Designing a nanobody against a bacterial ArsR-type protein

How does a binder grip a surface where greasy side chains lie among positive charges? This site on a bacterial HTH ArsR-type domain-containing protein is mostly helical, mixing leucine, isoleucine and valine with lysine and arginine. Those charged side chains have long hydrocarbon stems, so a binder can pair with their tips or lie along their length.

The target sequence: MQDLKTVIKILKAISDEGRLRIISLLISKKDLCVCEIRDLIGLSQSTISSHLKKLENSGLVNFNKDGKWINYNLDPNLDPGTKKLLKNIISIIKDDPRIRDDLARLVNVNREDICNRQ

The starting nanobody: QVQLVESGGGLVQAGGSLRLSCAASGFTDDLGRFHWYRQAPGKEREWVAAILWPGGFTHYADSVKGRFTISRDNAKNTVYLQMNSLKPEDTAVYYCNVQGFDVEDGWQSYWGQGTQVTVSS

The predicted pose of the binder on its target:
């Protein structure tokens, strides 16, 4: 059971188009790095990093280091009610053209090609 | 408890067709994404096709593009792989895989036991 202040913090964190798009990606695929998210959404890296920081501060998103990669995910310890809220919101907007386009591109993301630019 | 059961494999002559089915039970997430993988003897498992909700986004490995079609029946919670113009190199065990974010358990990936496809020349 989450308290009122925590729920308000979560609601404020997801009240943004960019951050909802990031949530839709993280609900759909495990372990995404900043450059993958940037490539999929088409915003600047500084904007994506700022969005990820806000999502992290709200407790919705965390990251871990896996070798040379920093992997972002929905926090696995999220309250079941919060997880259900996020899934329901994404389900409501599932036919939005931007959400559909993001998810279509997600199927074919190649981390090594996108994130390892020499 | 999620279970995936593949069926529809078998022996077929080159140039023939088969339709594989993957029945999912215990997985009710409309947001899930389904894959077909295959593994030939002595080779690594390779990705073949994917279908992402909402039910219309499909993608294929280059080796099967134009010959294979993945589809999904959400009412039956079943994914299909229609394989046409089969070649001996398509001989493999075909695996169904579903990935999704579970409310109770977080990110999950489930595999079926596989179904054998053998294409004779």
């Amino acid at each position: 059971m989450q308290d009122l202040k925590t729920v308000i913090k979560i609601l404020k964190a997801i009240s943004d188009e960019g951050r909802l798009r990031i949530i839709s990606l993280l609900i759909s695929k495990k372990d995404l790095c900043v450059c993958e998210i940037r490539d999929l959404i088409g915003l600047s890296q500084s904007t994506i990093s700022s969005h990820l920081k806000k999502l992290e501060n709200s407790g919705l998103v965390n990251f871990n280091k896996d070798g040379k990669w920093i992997n972002y995910n929905l926090d696995p310890n999220l309250d079941p009610g919060t997880k259900k809220l996020l899934k329901n919101i994404i389900s409501i907007i599932k036919d939005d053209p931007r959400i559909r386009d993001d998810l279509a591109r997600l199927v074919n993301v190649n981390r090594e090609d996108i994130c390892n630019r020499q | 408890q999620v279970q995936l059961v593949e069926s529809g494999g078998g022996l077929v002559q080159a140039g023939g067709s088969l339709r594989l089915s993957c029945a999912a039970s215990g997985f009710t997430d409309d947001l899930g994404r389904f894959h077909w993988y295959r593994q030939a003897p002595g080779k690594e498992r390779e990705w073949v096709a994917a279908i992402l909700w909402p039910g219309g986004f499909t993608h294929y490995a280059d080796s099967v593009k134009g010959r294979f079609t993945i589809s999904r029946d959400n009412a039956k919670n079943t994914v299909y792989l229609q394989m046409n113009s089969l070649k001996p190199e398509d001989t493999a065990v075909y695996y169904c895989n579903v990935q999704g974010f579970d409310v109770e358990d977080g990110w999950q990936s489930y595999w079926g036991q596989g179904t054998q496809v053998t294409v004779s020349s």

All structures and outcomes here come from computer prediction, not measurement. Residues are numbered sequentially along each chain, without an antibody numbering scheme. Substitutions are always in the binder, whose binding loops are CDR1, CDR2 and CDR3. Each candidate is built on the best design so far, the baseline, and compared with it.

How does predicted binding shift with Asp30Glu, Arg33Ile and Phe101Leu together?

Result: It shifts upward, and all three enter the baseline. In CDR1, Arg33 sits near the like charge of target Lys29, whereas isoleucine is neutral and grazes target Ser28 and Val107. Asp30 brushes target Lys94, while Glu30 finds no steady partner. In CDR3, Leu101 gives up the ring's contacts with target Ile27, Leu74 and Lys83, but packs on target Lys87 and keeps the backbone hydrogen bond to it. Relief of repulsion is a plausible cause, though no single substitution can take the credit.

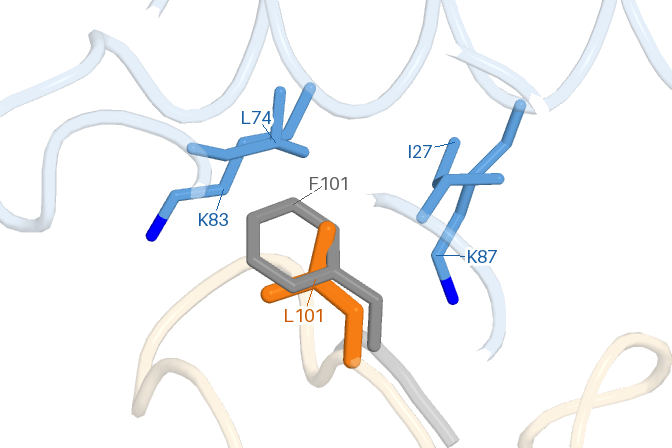
Phe101Leu beside target Ile27, Leu74, Lys83 and Lys87, with the old side chain gray, the new one orange and target residues blue. Here and below, any dashes link polar atoms that lie close in one sampled model; the discussion ignores those that don't recur across predictions.

Would you expect Leu101Thr to help the binder engage the target?

Result: No, it should hinder engagement severely. Leucine rests against target Lys87, but with threonine no reliable bound arrangement emerges. A smaller, polar side chain may be a poor partner for the lysine's stem.

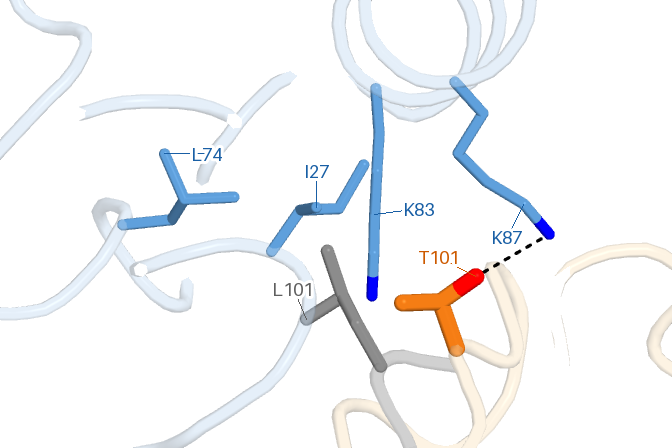
Leu101Thr with target Ile27, Leu74, Lys83 and Lys87.

Is Ile33Pro a predicted improvement over the baseline?

Result: No, it is a step backward. The light touch on target Ser28 and Val107 disappears. The binder's Leu31 also loses target Lys87, and its Phe57 loses target Ala104. Proline restricts the backbone and may displace the loops.

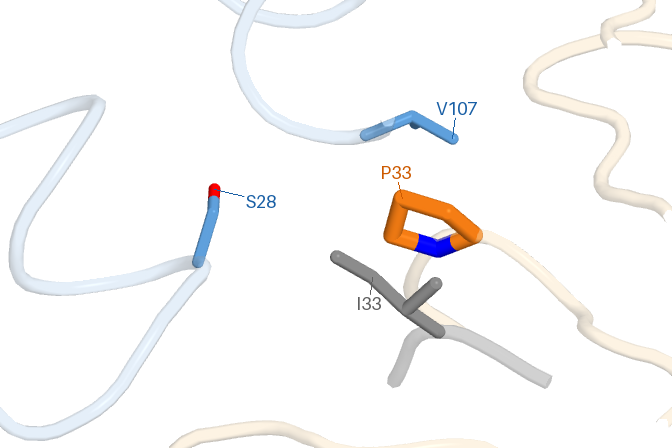
Ile33Pro with target Ser28 and Val107.

Up, down or flat: what does Pro54Val do to modelled binding?

Result: Up, and the baseline takes it on. This CDR2 proline has no steady contact, whereas valine packs on target Lys94, presumably along its stem. The binder's Leu31 also reaches target Ile27.

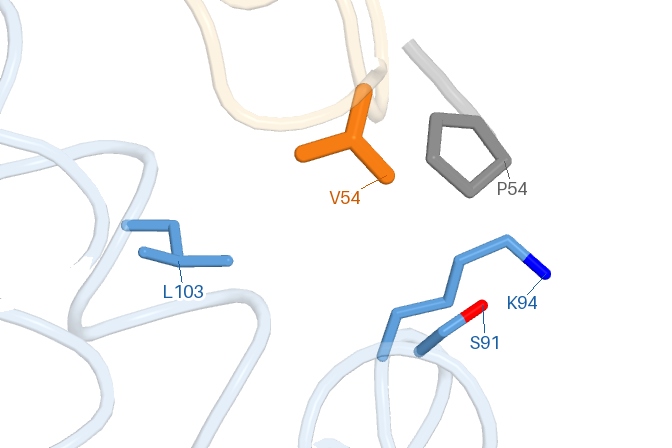
Pro54Val with target Ser91, Lys94 and Leu103.

Does predicted binding go down after Thr58Ile?

Result: Yes, it goes down. Either side chain at this CDR2 position only skims target Val107, and the binder's Leu101 gains target Lys83. The contacts do not explain the decline.

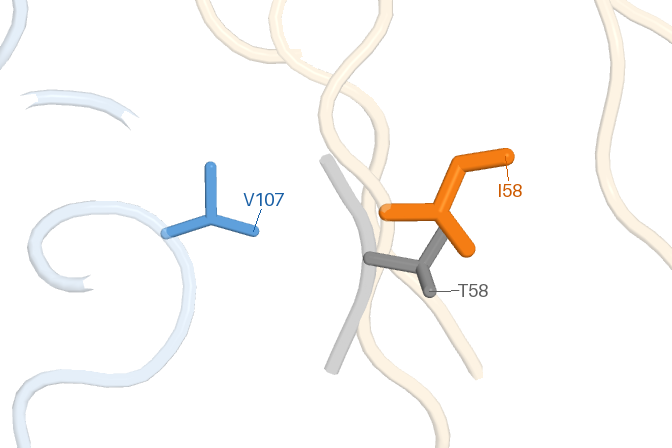
Thr58Ile with target Val107.

What is the computed consequence of Phe57Met?

Result: Greatly reduced binding. The CDR2 ring spans target Arg100, Leu103 and Ala104, while methionine keeps only the alanine. The binder's Leu101 and Val103 also stop packing on target Lys87. A flexible chain seems a poor replacement for a broad, rigid face.

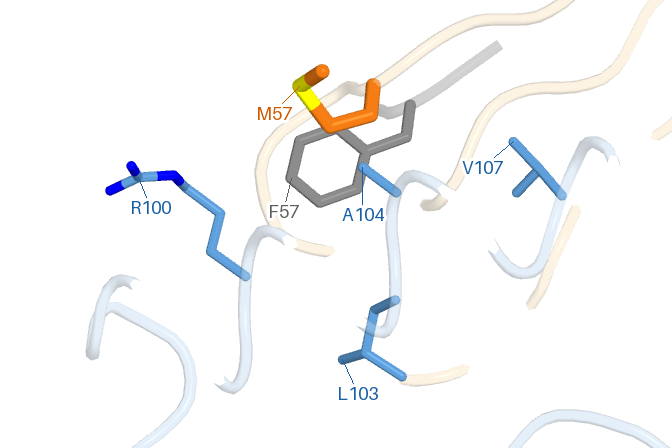
Phe57Met with target Arg100, Leu103, Ala104 and Val107.

Which way, if any, does Trp107Arg shift predicted binding?

Result: It shifts sharply downward. This CDR3 tryptophan covers target Ile27, Ser28, Lys29 and Lys30, while arginine holds none of them steadily, and contacts rearrange across the interface. The likely costs are the lost ring and a positive charge brought near lysines.

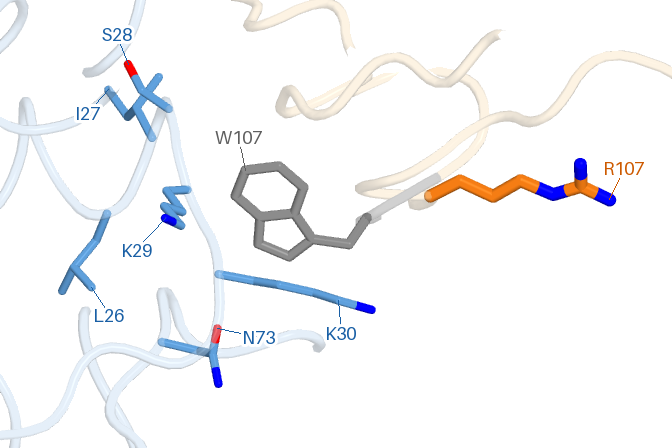
Trp107Arg with target Ile27, Ser28, Lys29 and Lys30.

Should Leu52Ile, Phe57Leu and Val103Ile together help engagement?

Result: No, they are expected to hinder it. In CDR2, Ile52 adds target Val107 to its contact with target Leu103, but Leu57 retains only target Arg100. In CDR3, Ile103 trades packing on target Lys83 for target Pro80. The missing ring is a suspect, though the combination prevents firm blame.

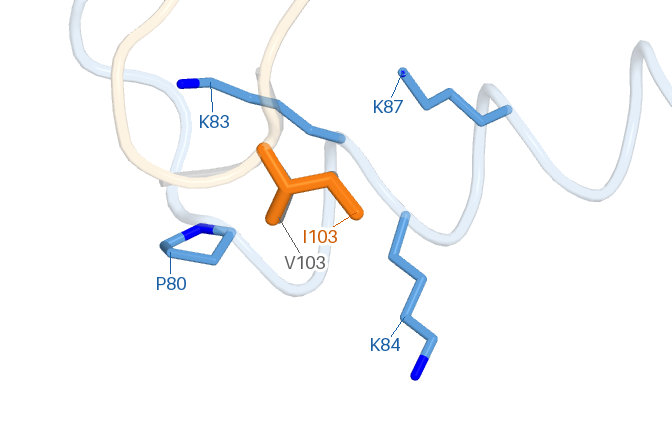
Val103Ile with target Pro80, Lys83, Lys84 and Lys87.

Does Ala50His improve on the baseline's predicted binding?

Result: No, it sets the design back. This CDR2 alanine hardly reaches target Val107, while histidine packs against it and hydrogen-bonds to its backbone. The added contacts may come at the price of crowding.

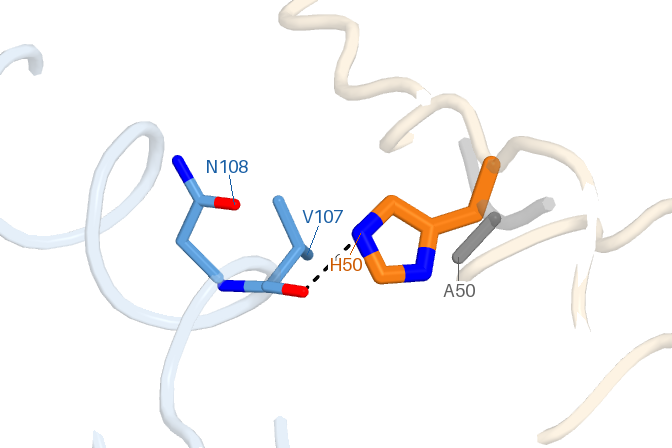
Ala50His with target Val107 and Asn108.

Is modelled binding up, down or flat with Ala50Leu?

Result: Down. Leucine also packs on target Val107, and the binder's Leu31 gains target Ser91, but its Phe57 loses target Leu103 and its Val103 loses target Lys87. With both polar and greasy replacements faring worse, size looks like the problem.

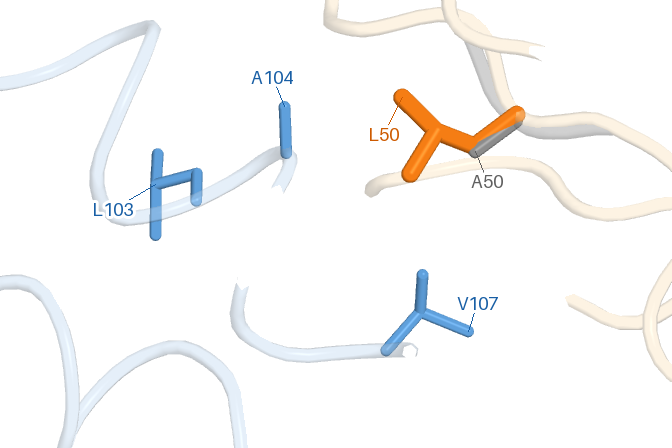
Ala50Leu with target Leu103, Ala104 and Val107, the old binder laid onto the new pose.

After Leu101Ile, does predicted binding fall?

Result: No, it stays level, and leucine remains. Isoleucine keeps the contacts with target Lys87 and adds target Ile27 and Leu74. Perhaps offsetting this, the binder's Val103 loses target Lys87 and its Trp107 loses target Ile27. Isoleucine branches like threonine, so threonine's trouble probably lies in its polarity or smaller size.

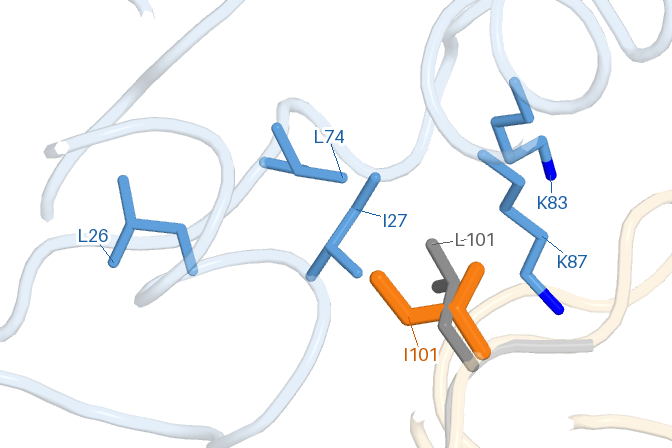
Leu101Ile with target Ile27, Leu74, Lys83 and Lys87.

What does Leu52Ile alone mean for computed binding?

Result: Essentially unaltered binding, so the baseline stands. Both isomers pack on target Leu103. This suggests that the earlier combination suffers from Phe57Leu, Val103Ile or an interplay among its substitutions.

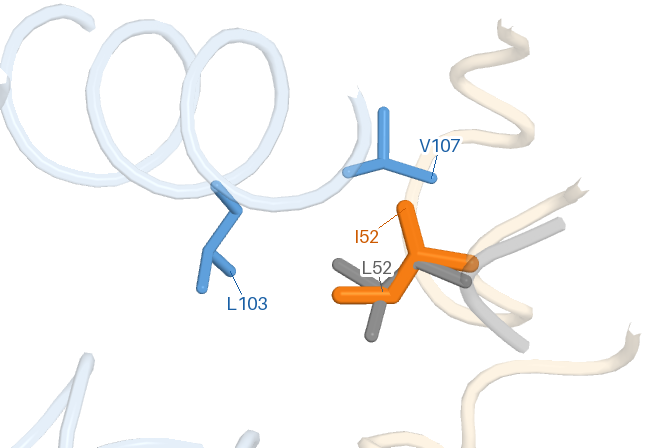
Leu52Ile with target Leu103 and Val107.

Does Phe57Tyr shift predicted binding at all?

Result: It does not shift appreciably, and phenylalanine stays. Tyrosine covers the same target Arg100, Leu103 and Ala104. The ring appears to do the work, with the hydroxyl merely tolerated.

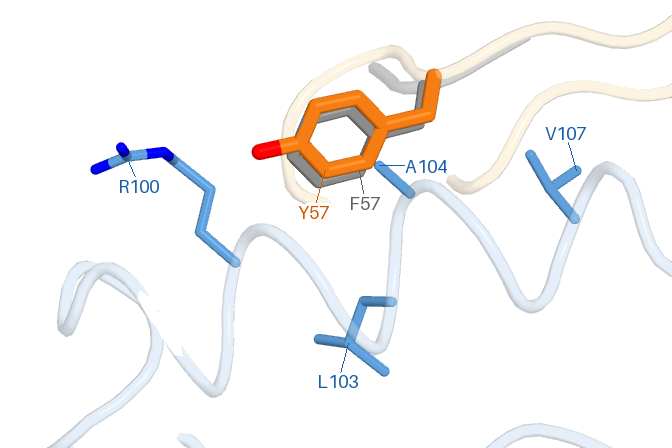
Phe57Tyr with target Arg100, Leu103, Ala104 and Val107.

Would you expect Phe57Val to aid engagement?

Result: No, it should hinder it. Valine touches target Arg100 and Ala104 but misses target Leu103. So do methionine and leucine, which suggests that an aromatic ring is best at spanning this patch.

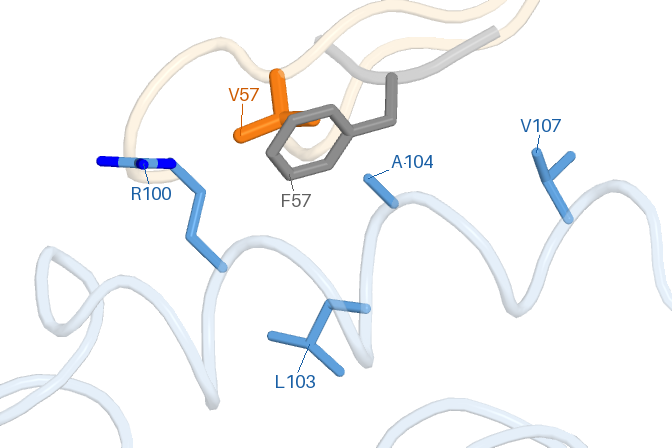
Phe57Val with target Arg100, Leu103, Ala104 and Val107.

Is Leu31Phe predicted to be better than the baseline?

Result: Yes, a large improvement, and it is carried forward. This CDR1 leucine packs on target Ile27, Lys87 and Ile90. Phenylalanine keeps these and extends to target Ser28 and Ser91, while the binder's Glu30 gains a salt bridge to target Lys94. The ring probably fills the space more fully and settles the loop.

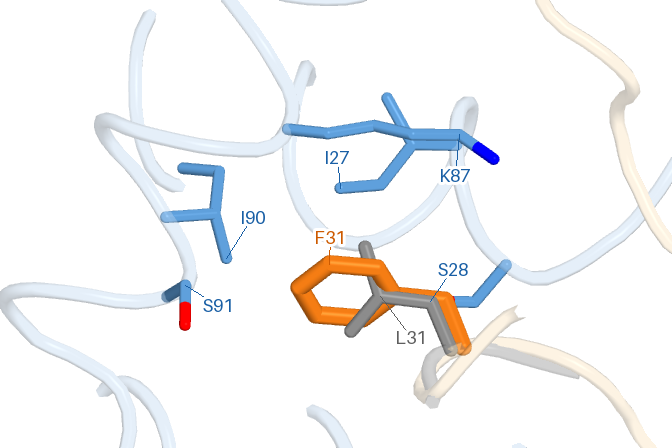
Leu31Phe with target Ile27, Ser28, Lys87, Ile90 and Ser91.

Up, down or flat: where do Phe31Thr, Val103Tyr and Glu104Trp together send modelled binding?

Result: Far down. Thr31 hydrogen-bonds to target Lys87 but gives up target Ser28, Ile90 and Ser91, and the binder's Glu30 loses its links to target Ser91 and Lys94. In CDR3, Tyr103 loses target Pro80, which Trp104 touches just as glutamate does. Shrinking position 31 may matter most, but its effect is not isolated.

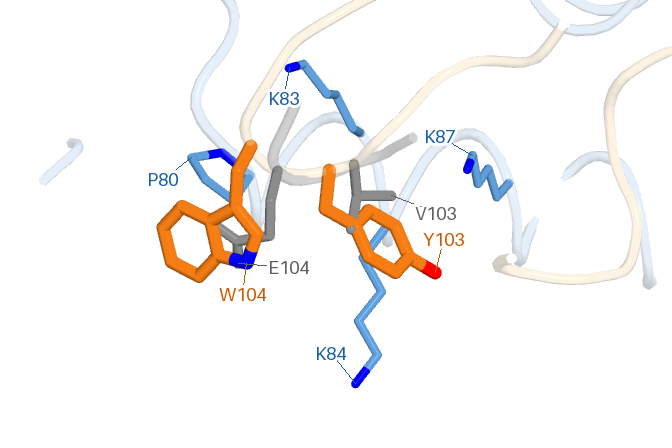
Val103Tyr and Glu104Trp with target Pro80, Lys83, Lys84 and Lys87.

Does predicted binding drop with Phe31Pro?

Result: Yes, steeply. Proline keeps none of the ring's contacts, and the binder's Glu30 again lets go of target Ser91 and Lys94. The ring at 31 seems to hold its neighbour in place, although proline may also distort the loop.

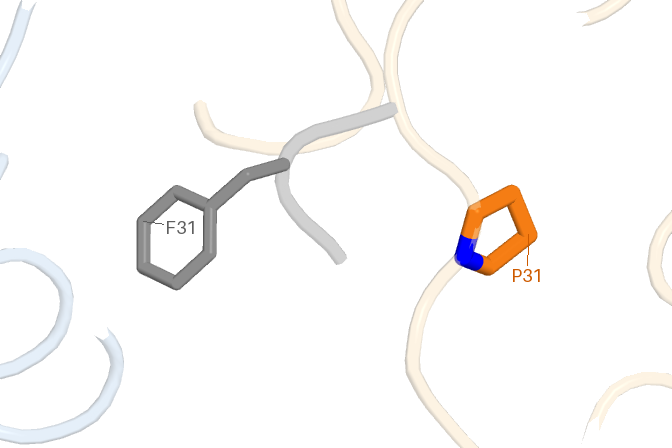
Phe31Pro, with the old binder laid onto the new pose and no target residue near enough to draw.

The best design carries Asp30Glu, Leu31Phe, Arg33Ile, Pro54Val and Phe101Leu. It is predicted to bind far better than the start, with a confidently modelled interface.

Its sequence: QVQLVESGGGLVQAGGSLRLSCAASGFTDEFGIFHWYRQAPGKEREWVAAILWVGGFTHYADSVKGRFTISRDNAKNTVYLQMNSLKPEDTAVYYCNVQGLDVEDGWQSYWGQGTQVTVSS

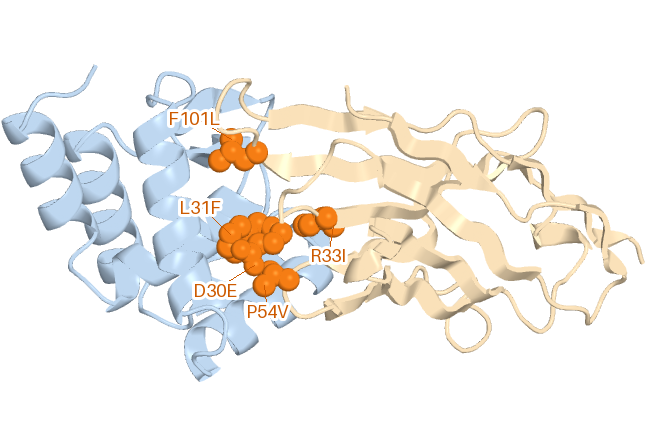
The whole final complex, with the target pale blue, the binder pale orange and side chains that differ from the start as orange spheres.

So what does this target want? The predictions favor an aromatic side chain at each of three binder positions: phenylalanine at 31 against target Ile27, Lys87 and Ile90, phenylalanine or tyrosine at 57 across target Arg100, Leu103 and Ala104, and tryptophan at 107 over target Ile27 to Lys30. Around these they favor aliphatic side chains, with leucine or isoleucine at 52 and 101, and valine at 54 against target Lys94.

The favored model also pairs binder Asp29 and Glu30 with target Lys87 and Lys94, seats binder Val103 among target Pro80, Lys83, Lys84 and Lys87, and hydrogen-bonds binder His59 to target Asn108, though none of these binder residues is varied alone.

In the binder, the predictions argue against removing the rings, bulk at 50, isoleucine at 58, threonine at 101 and proline at 31, 33 or 54. Positive charge near target Lys29 and Lys30 also looks unwelcome. An added contact is no guarantee of better predicted binding, so check what each substitution costs across the rest of the interface.